# Side-chain replacements in a nanobody against a collagenase-like protease

The target is a collagenase-like protease from a Bacteroidales bacterium, possibly a single domain of it.

Target sequence: MFNRGFWDGYYLGRRLGEWSQRHSSSATKRKEFIGIATNYFSNLEVGEFVVQTGEINIGDEIIIMGPTTGVLETCITEIHNNHGKAEKAVKGEVFAVRVPDKIRRNDKLYKLVLNT

Starting nanobody (the binder), numbered sequentially along the chain: QVQLQESGGGLVQPGGSLRLSCAASGFTVSTYIMGWFRQAPGKEREFVAASHAFFGSTNYADSVKGRFTISTDNAKNTVYLQMNSLNSGDTAVYYCAATSRLVELDDLGEYADYWGQGTQVTVSS

Here is the predicted structure of the unmutated complex.
């Protein structure tokens, strides 16, 4: 029995490609791996991350995923680094951003980008 | 260089209100953790409130929650503590503290780089 939004298996063999593109807006976007979480400050509701590839900009939609955390989606509204406010973070940089729920060290950070 | 100067202390009746100010120089308050501590005679210094204005985060000691409000005026580079419904248990010297480190708000006392000289608040009938 398919319980979490019916889709899967042989019913979706041919239609899975079409269905995903026509019935799910997430099919028009992909996750781009950016880096990992290095800390979470619960009083601040702030997550700290290191960028391992690509970059993060204000306005980006992000996904944080981990075995305990599950899936957390949020938007980058502010970026903080060791020099204060920043407009972006690039490979090798550590940055902090508001994350409304607890995350764990080594959770994976992705940004949502449009399919090309 | 870096200085924290508290002001606004004084004598107030029970149930009254008072606003403390902490004027900072040498750094920008909005990117620091800023906080207030207090020390009554014969007691250890205790946490009152802290904030990080950039992230919009605040934390309060249980004893002051709902009565005290920490806030920031970025144009004046000043942090305030609005104290309402004051009682005799609030009598103390109040200290401003600051750190640039990203730590939990209630850990400010361990990581504070800067402390003010203090301002006396006395609540008496």
């Amino acid at each position: 029995m398919f319980n979490r939004g019916f889709w899967d298996g042989y019913y979706l063999g041919r239609r899975l490609g079409e269905w995903s593109q026509r019935h799910s807006s997430s099919a028009t976007k992909r996750k781009e791996f950016i880096g990992i979480a290095t800390n979470y400050f619960s009083n601040l509701e702030v997550g700290e991350f290191v960028v391992q590839t690509g970059e993060i900009n204000i306005g980006d939609e992000i996904i944080i995923m981990g075995p305990t955390t599950g899936v957390l989606e949020t938007c980058i509204t502010e970026i903080h680094n060791n020099h204060g406010k920043a407009e972006k973070a690039v490979k090798g940089e550590v940055f902090a951003v508001r994350v409304p729920d607890k995350i764990r060290r080594n959770d994976k950070l992705y940004k949502l980008v449009l399919n090309t | 260089q870096v200085q924290l100067q508290e002001s606004g202390g004084g004598l107030v009746q029970p149930g009254g209100s008072l606003r403390l100010s902490c004027a900072a120089s040498g750094f920008t308050v909005s990117t620091y953790i800023m906080g207030w501590f207090r020390q009554a005679p014969g007691k250890e210094r205790e946490f009152v409130a802290a904030s990080h204005a950039f992230f919009g985060s605040t934390n309060y000691a249980d004893s002051v929650k709902g009565r005290f409000t920490i806030s920031t005026d970025n144009a004046k580079n000043t942090v305030y503590l609005q104290m309402n419904s004051l009682n005799s248990g609030d009598t103390a010297v109040y200290y401003c503290a600051a750190t640039s480190r990203l730590v939990e708000l209630d850990d400010l006392g361990e990581y504070a780089d800067y402390w003010g000289q203090g301002t006396q608040v006395t609540v008496s009938s």

All structures and effects on binding described here are computational predictions, not measurements.

## F54L

F54L, in the binder's CDR2, improves predicted binding. The phenylalanine rests against target residues E78, I79, H80 and K85, and leucine reaches all of these except I79. An aromatic ring therefore seems unnecessary here, although the contacts do not show why leucine is preferred. This variant becomes the parent, the design on which further replacements are made.

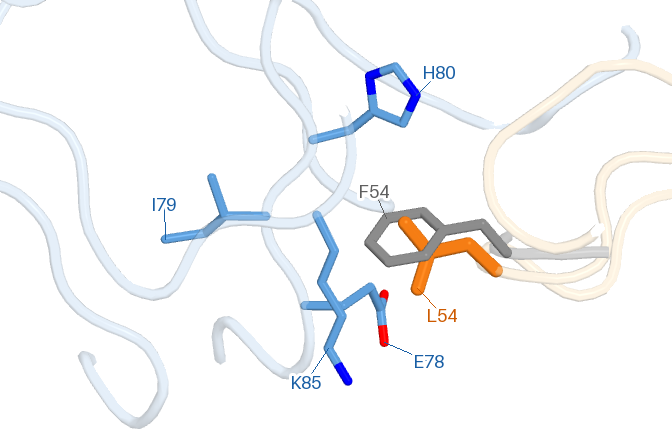
F54L beside target E78, I79, H80 and K85, with the old side chain in gray, the new one in orange and target residues in blue. Dashes in these pictures mark polar contacts in a single prediction; only those that persist from model to model count as bonds in the text.

## L54Q + L105Y

With L54Q in CDR2 and L105Y in CDR3, predicted affinity is lower. Glutamine gains a hydrogen bond to target E78 but gives up H80, and binder H52 loses target L44. Y105 reproduces the leucine's contacts with target N43 and L44. The new hydrogen bond may not repay the lost packing, but either replacement could be responsible. Neither is kept.

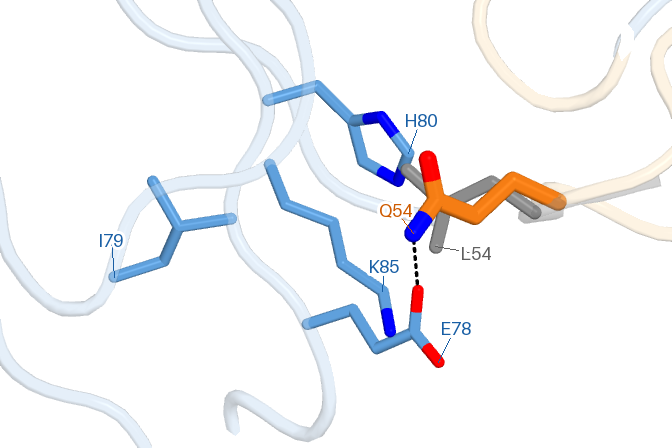
L54Q with target E78, I79, H80 and K85.

## L102F

L102F, in CDR3, is predicted to diminish binding sharply. The parent's leucine lies against target F41 and H80, whereas the variant yields no reliable model of the complex. A rigid ring is plausibly too bulky for the space between those side chains. L102 stays.

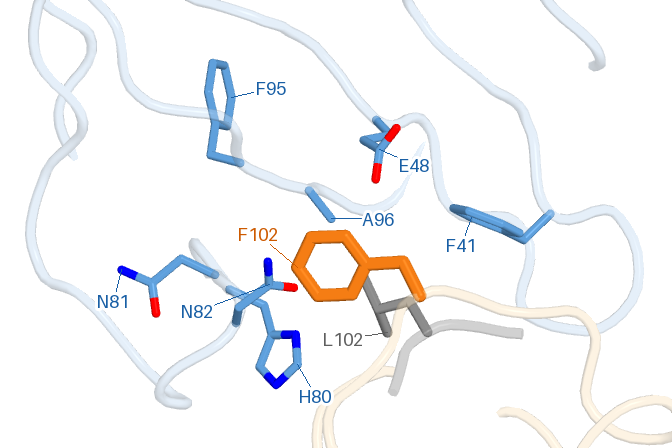
L102F among target residues including F41, H80 and A96.

## S100L

The modelled interface improves with S100L, also in CDR3. Serine only grazes target H80, while the longer leucine reaches target H83. Covering part of a histidine ring with a nonpolar side chain is a likely source of the gain. L100 is carried forward.

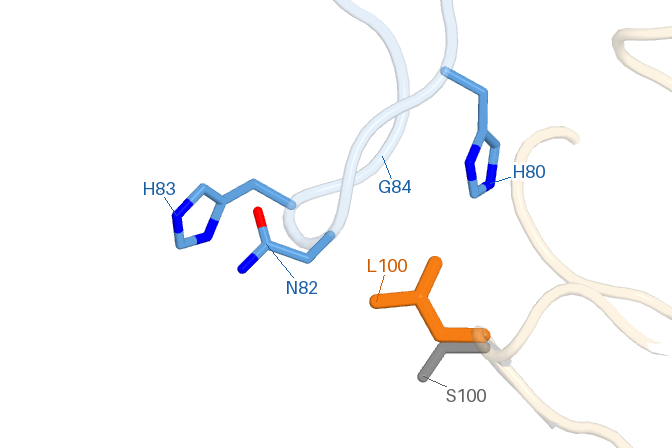
S100L near target H80, N82, H83 and G84.

## F55Y

After F55Y in CDR2, predicted binding is greatly reduced. F55 nestles among target V46, H80, A96, V97 and R98, and its backbone forms a hydrogen bond with R98. The tyrosine variant cannot be placed with confidence. Only a hydroxyl is added, which suggests that this largely nonpolar site lacks either room or a polar partner for it. The parent keeps F55.

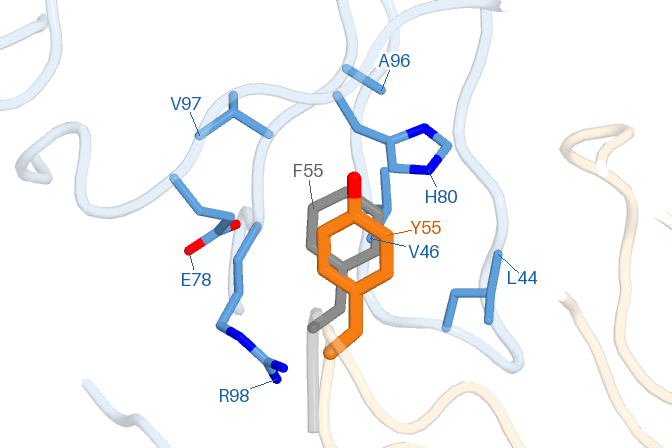
F55Y surrounded by target V46, H80, A96, V97 and R98.

## N59S + L102I

Combining N59S in CDR2 with L102I reduces predicted binding. Binder position 59 only brushes target N43 with either side chain. I102 retains target F41 and H80 and adds A96, and binder L100 gains H80. However, binder T31 loses target G84 and K85, and binder L54 also loses K85. Losses along that loop may outweigh the gains, though the two replacements cannot be judged separately. Both are dropped.

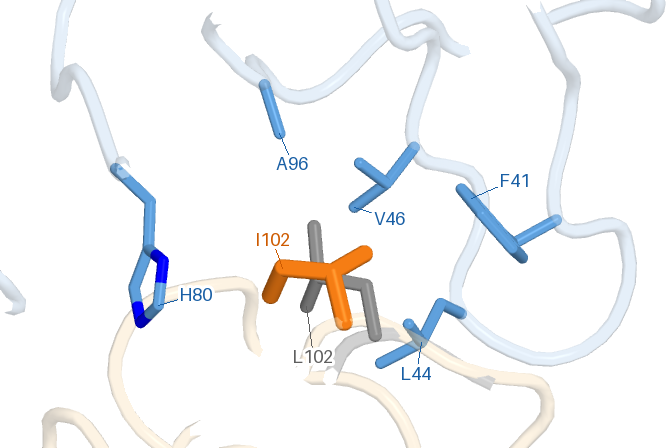
L102I with target F41, L44, V46, H80 and A96.

## H52M

H52M, in CDR2, is predicted to boost binding. Histidine contacts target L44, whereas methionine touches both L44 and H80. Elsewhere, binder L100 gains target N82 and binder F55 loses A96. A flexible, nonpolar chain probably fits between the target's leucine and histidine better than a polar ring does. M52 joins the parent.

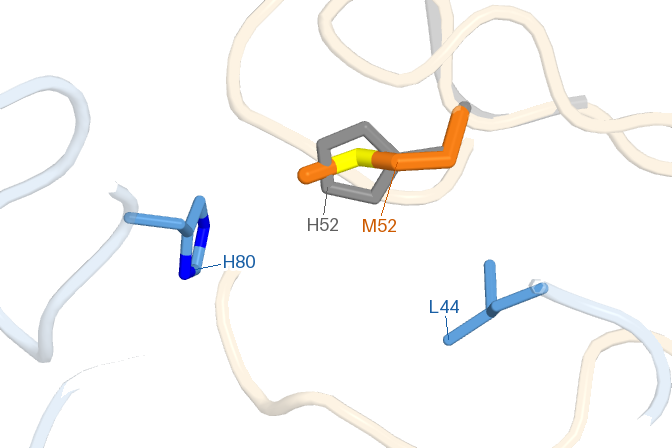
H52M beside target L44 and H80.

## S57D

Predicted affinity is much lower with S57D in CDR2. The serine sits against target L44 and makes a hydrogen bond to its backbone, while the aspartate variant gives no dependable binding geometry. Aspartate cannot donate a hydrogen bond as a hydroxyl can, and it would bring a charge next to a nonpolar side chain. Either could explain the loss. S57 is retained.

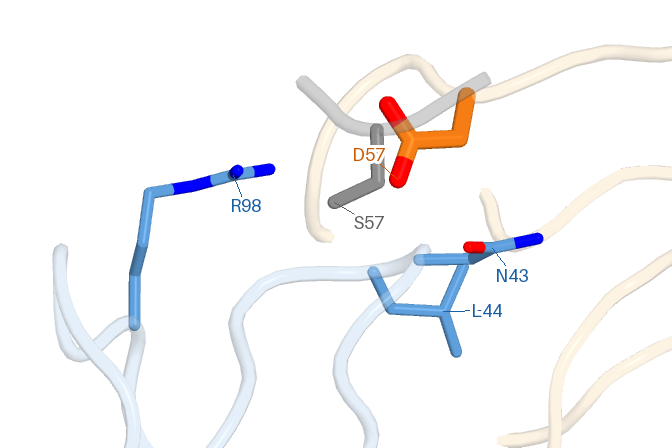
S57D near target N43, L44 and R98.

## F55I

The modelled interface deteriorates severely with F55I. In this parent F55 contacts target V46, E78, H80, V97 and R98. Isoleucine holds only V46, and the backbone hydrogen bond to R98 disappears. Binder M52 also loses target L44, and binder L105 loses its hydrogen bond to target N43. Together with F55Y, this suggests a site that needs the reach and flat shape of a plain phenyl ring. F55 stays.

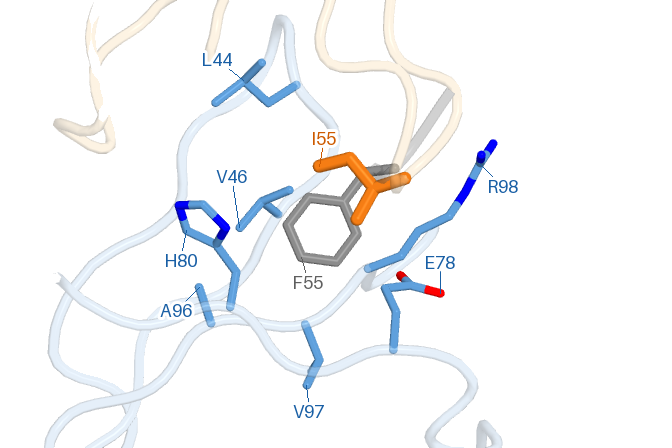
F55I with target L44, V46, E78, H80, A96, V97 and R98.

## L54I + L105V

Predicted binding is improved by L54I + L105V. Each new side chain touches less: I54 keeps target E78 and K85 but not H80, and V105 keeps its packing and backbone hydrogen bond with target N43 but releases L44. Binder M52 loses L44 too, and binder E104 no longer packs against N43.

In exchange, binder I33 meets target L44, F55 regains target A96, and the backbone of binder G56 bonds to target R98. The β-branched pair may let the loops settle more favorably, but neither replacement can be credited alone. Both enter the parent.

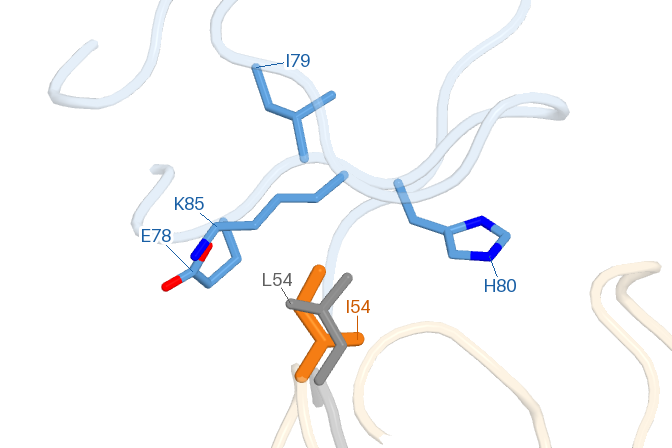
L54I alongside target E78, I79, H80 and K85.

## L102Y + V105Y

L102Y + V105Y is predicted to diminish binding drastically. In the parent, L102 contacts target F41, V46 and H80, and V105 holds target N43. No trustworthy complex emerges for the variant. Position 102 is the likelier cause, since a ring there was already disruptive, whereas Y105 previously preserved its contacts. The parent is unchanged.

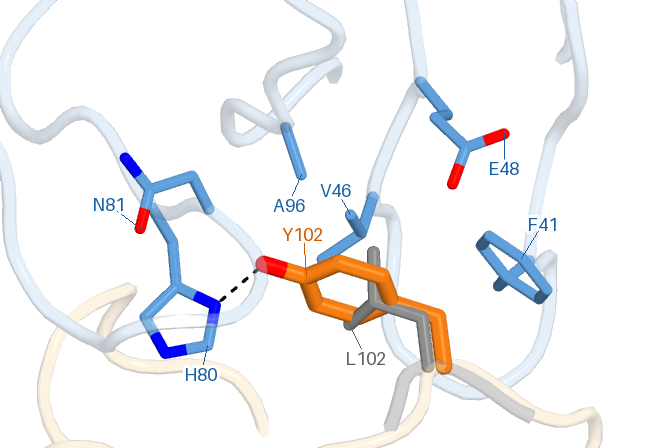
L102Y among target residues including F41, V46 and H80.

## I33L

I33L, in CDR1, lowers predicted affinity. Both isomers contact target L44, and binder V105 now reaches it as well. However, binder G56 loses its hydrogen bond to target R98, and binder L100 and L102 both lose target H80. The branching at position 33 may help position the neighboring loops, so I33 remains.

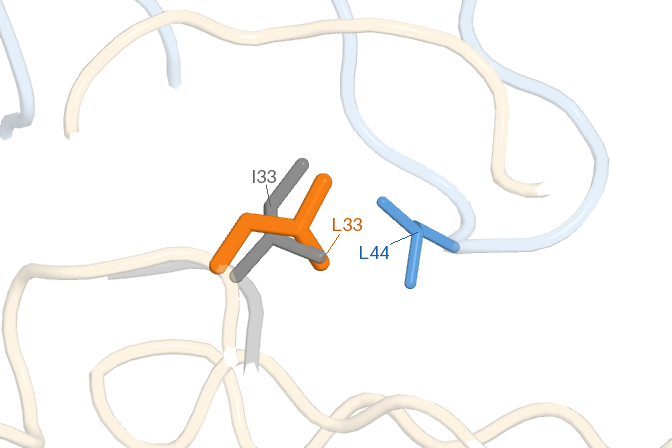
I33L next to target L44.

## L102F in the current parent

With L102F, predicted binding is again greatly reduced. Leucine's contacts with target F41, V46 and H80 give way to a complex that cannot be modelled reliably. The intervening replacements have apparently opened no room for a ring, and L102 is kept.

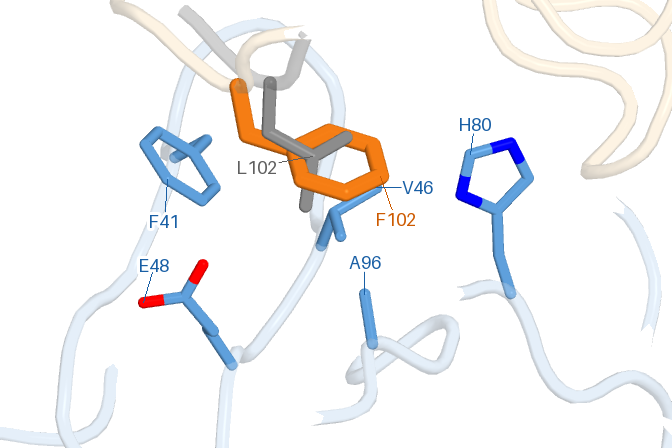
L102F with target F41, V46, E48, H80 and A96.

## S51T + L102V

S51T in CDR2 together with L102V leaves predicted binding essentially unchanged. Binder position 51 has only marginal contact with target L44 before and after. V102 keeps target F41 and V46 but loses H80, while the backbone of binder L100 gains a hydrogen bond to H80. These changes may offset each other, and a smaller aliphatic residue at 102 appears tolerable in this pairing. The parent stands.

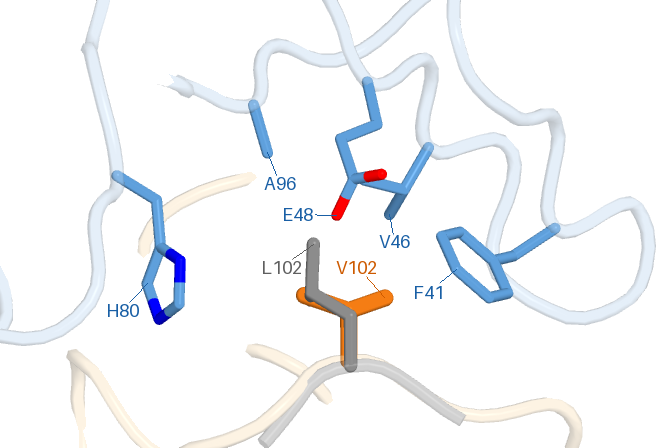
L102V near target F41, V46, E48, H80 and A96.

## S51F + N59V

The modelled interface deteriorates under S51F + N59V. Binder F51 finds no stable target contact in place of serine's slight one with L44. In this parent, N59 forms a hydrogen bond to the backbone of target N43, which valine's side chain cannot make, although it still touches N43. Binder V105 also loses its bond to N43, while binder I54 gains target H80. A weaker hold on N43 is a plausible cause, but the bulk of F51 may contribute. Neither is adopted.

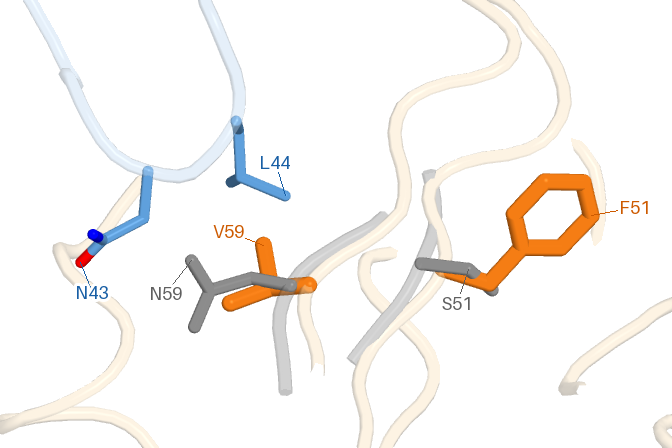
N59V and S51F with target N43 and L44.

## T58D

T58D, in CDR2, reduces predicted binding. Threonine and aspartate both make only glancing contact with target N43 and L44, yet the backbone hydrogen bond from binder V105 to N43 is lost. The effect appears indirect, and the contacts do not reveal how it arises. T58 is retained.

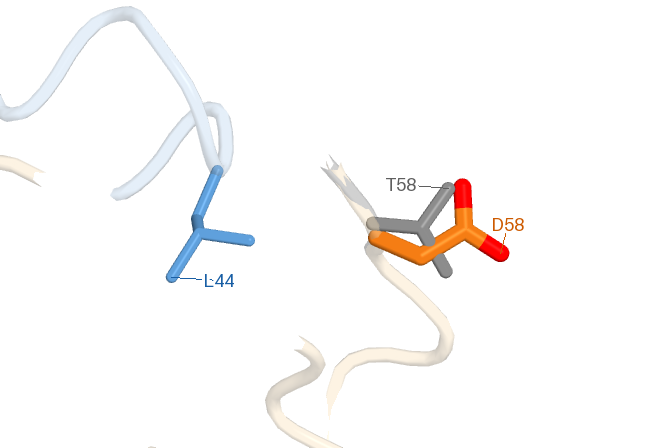
T58D beside target L44.

## I33Y + M52N

Predicted affinity is far lower for I33Y + M52N. The parent's I33 and M52 cover target L44 and H80, respectively, and the variant has no credible modelled complex. Tyrosine may crowd L44, or the shorter, polar asparagine may leave H80 poorly covered. Both replacements are discarded.

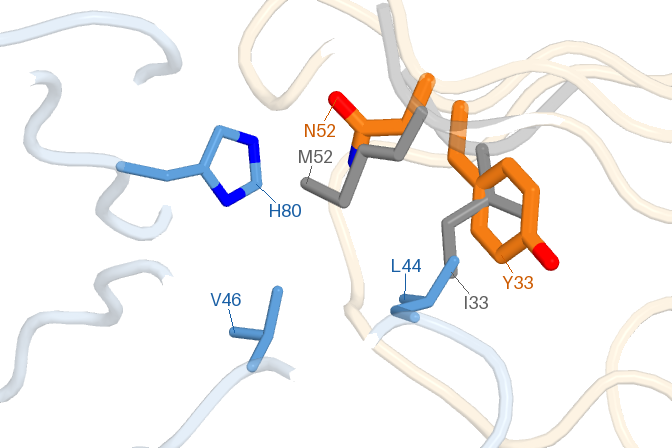
M52N and I33Y with target L44, V46 and H80.

## The resulting design

The best design carries H52M, F54I, S100L and L105V. Its predicted binding is greatly improved over the start, and its interface is modelled with confidence.

Final sequence: QVQLQESGGGLVQPGGSLRLSCAASGFTVSTYIMGWFRQAPGKEREFVAASMAIFGSTNYADSVKGRFTISTDNAKNTVYLQMNSLNSGDTAVYYCAATLRLVEVDDLGEYADYWGQGTQVTVSS

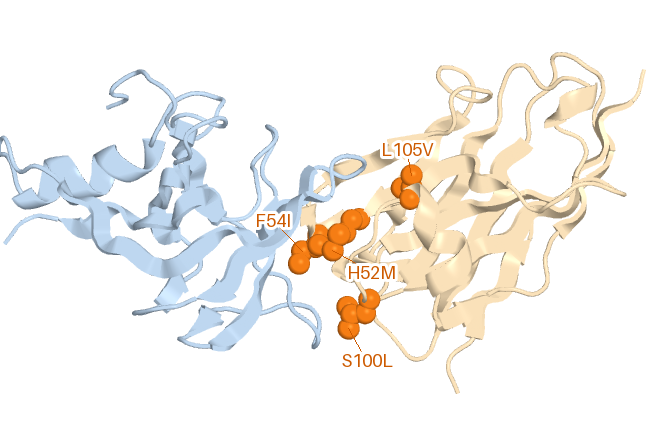
The whole final complex, with the target in pale blue, the binder in pale orange and side chains that differ from the start as orange spheres.

## What this target wants from a binder

The predictions favor close nonpolar packing around target V46 and H80. Binder F55 is central, contacting target V46, E78, H80, A96, V97 and R98, and neither tyrosine nor isoleucine substitutes for it. Binder position 102, against target F41, V46 and H80, suits a modest aliphatic side chain such as leucine.

Around these, the models prefer isoleucine at binder position 33 for target L44, methionine at 52 for H80, an aliphatic residue at 54 for E78 and K85, and leucine at 100 for H80, N82 and H83.

Hydrogen bonds secure the edges of the modelled interface. Binder S57, N59 and E104 and the backbone of V105 engage the target's S42–L44 loop. The backbones of binder F55 and G56 hold target R98, and that of binder T31 holds target H80.

The predictions argue against aromatic rings at binder position 102, aspartate at 57 or 58, and changes that loosen the bonds to target N43 or R98. They favor judging a replacement across the whole interface, because a side chain can keep its own contacts while its neighbors lose theirs.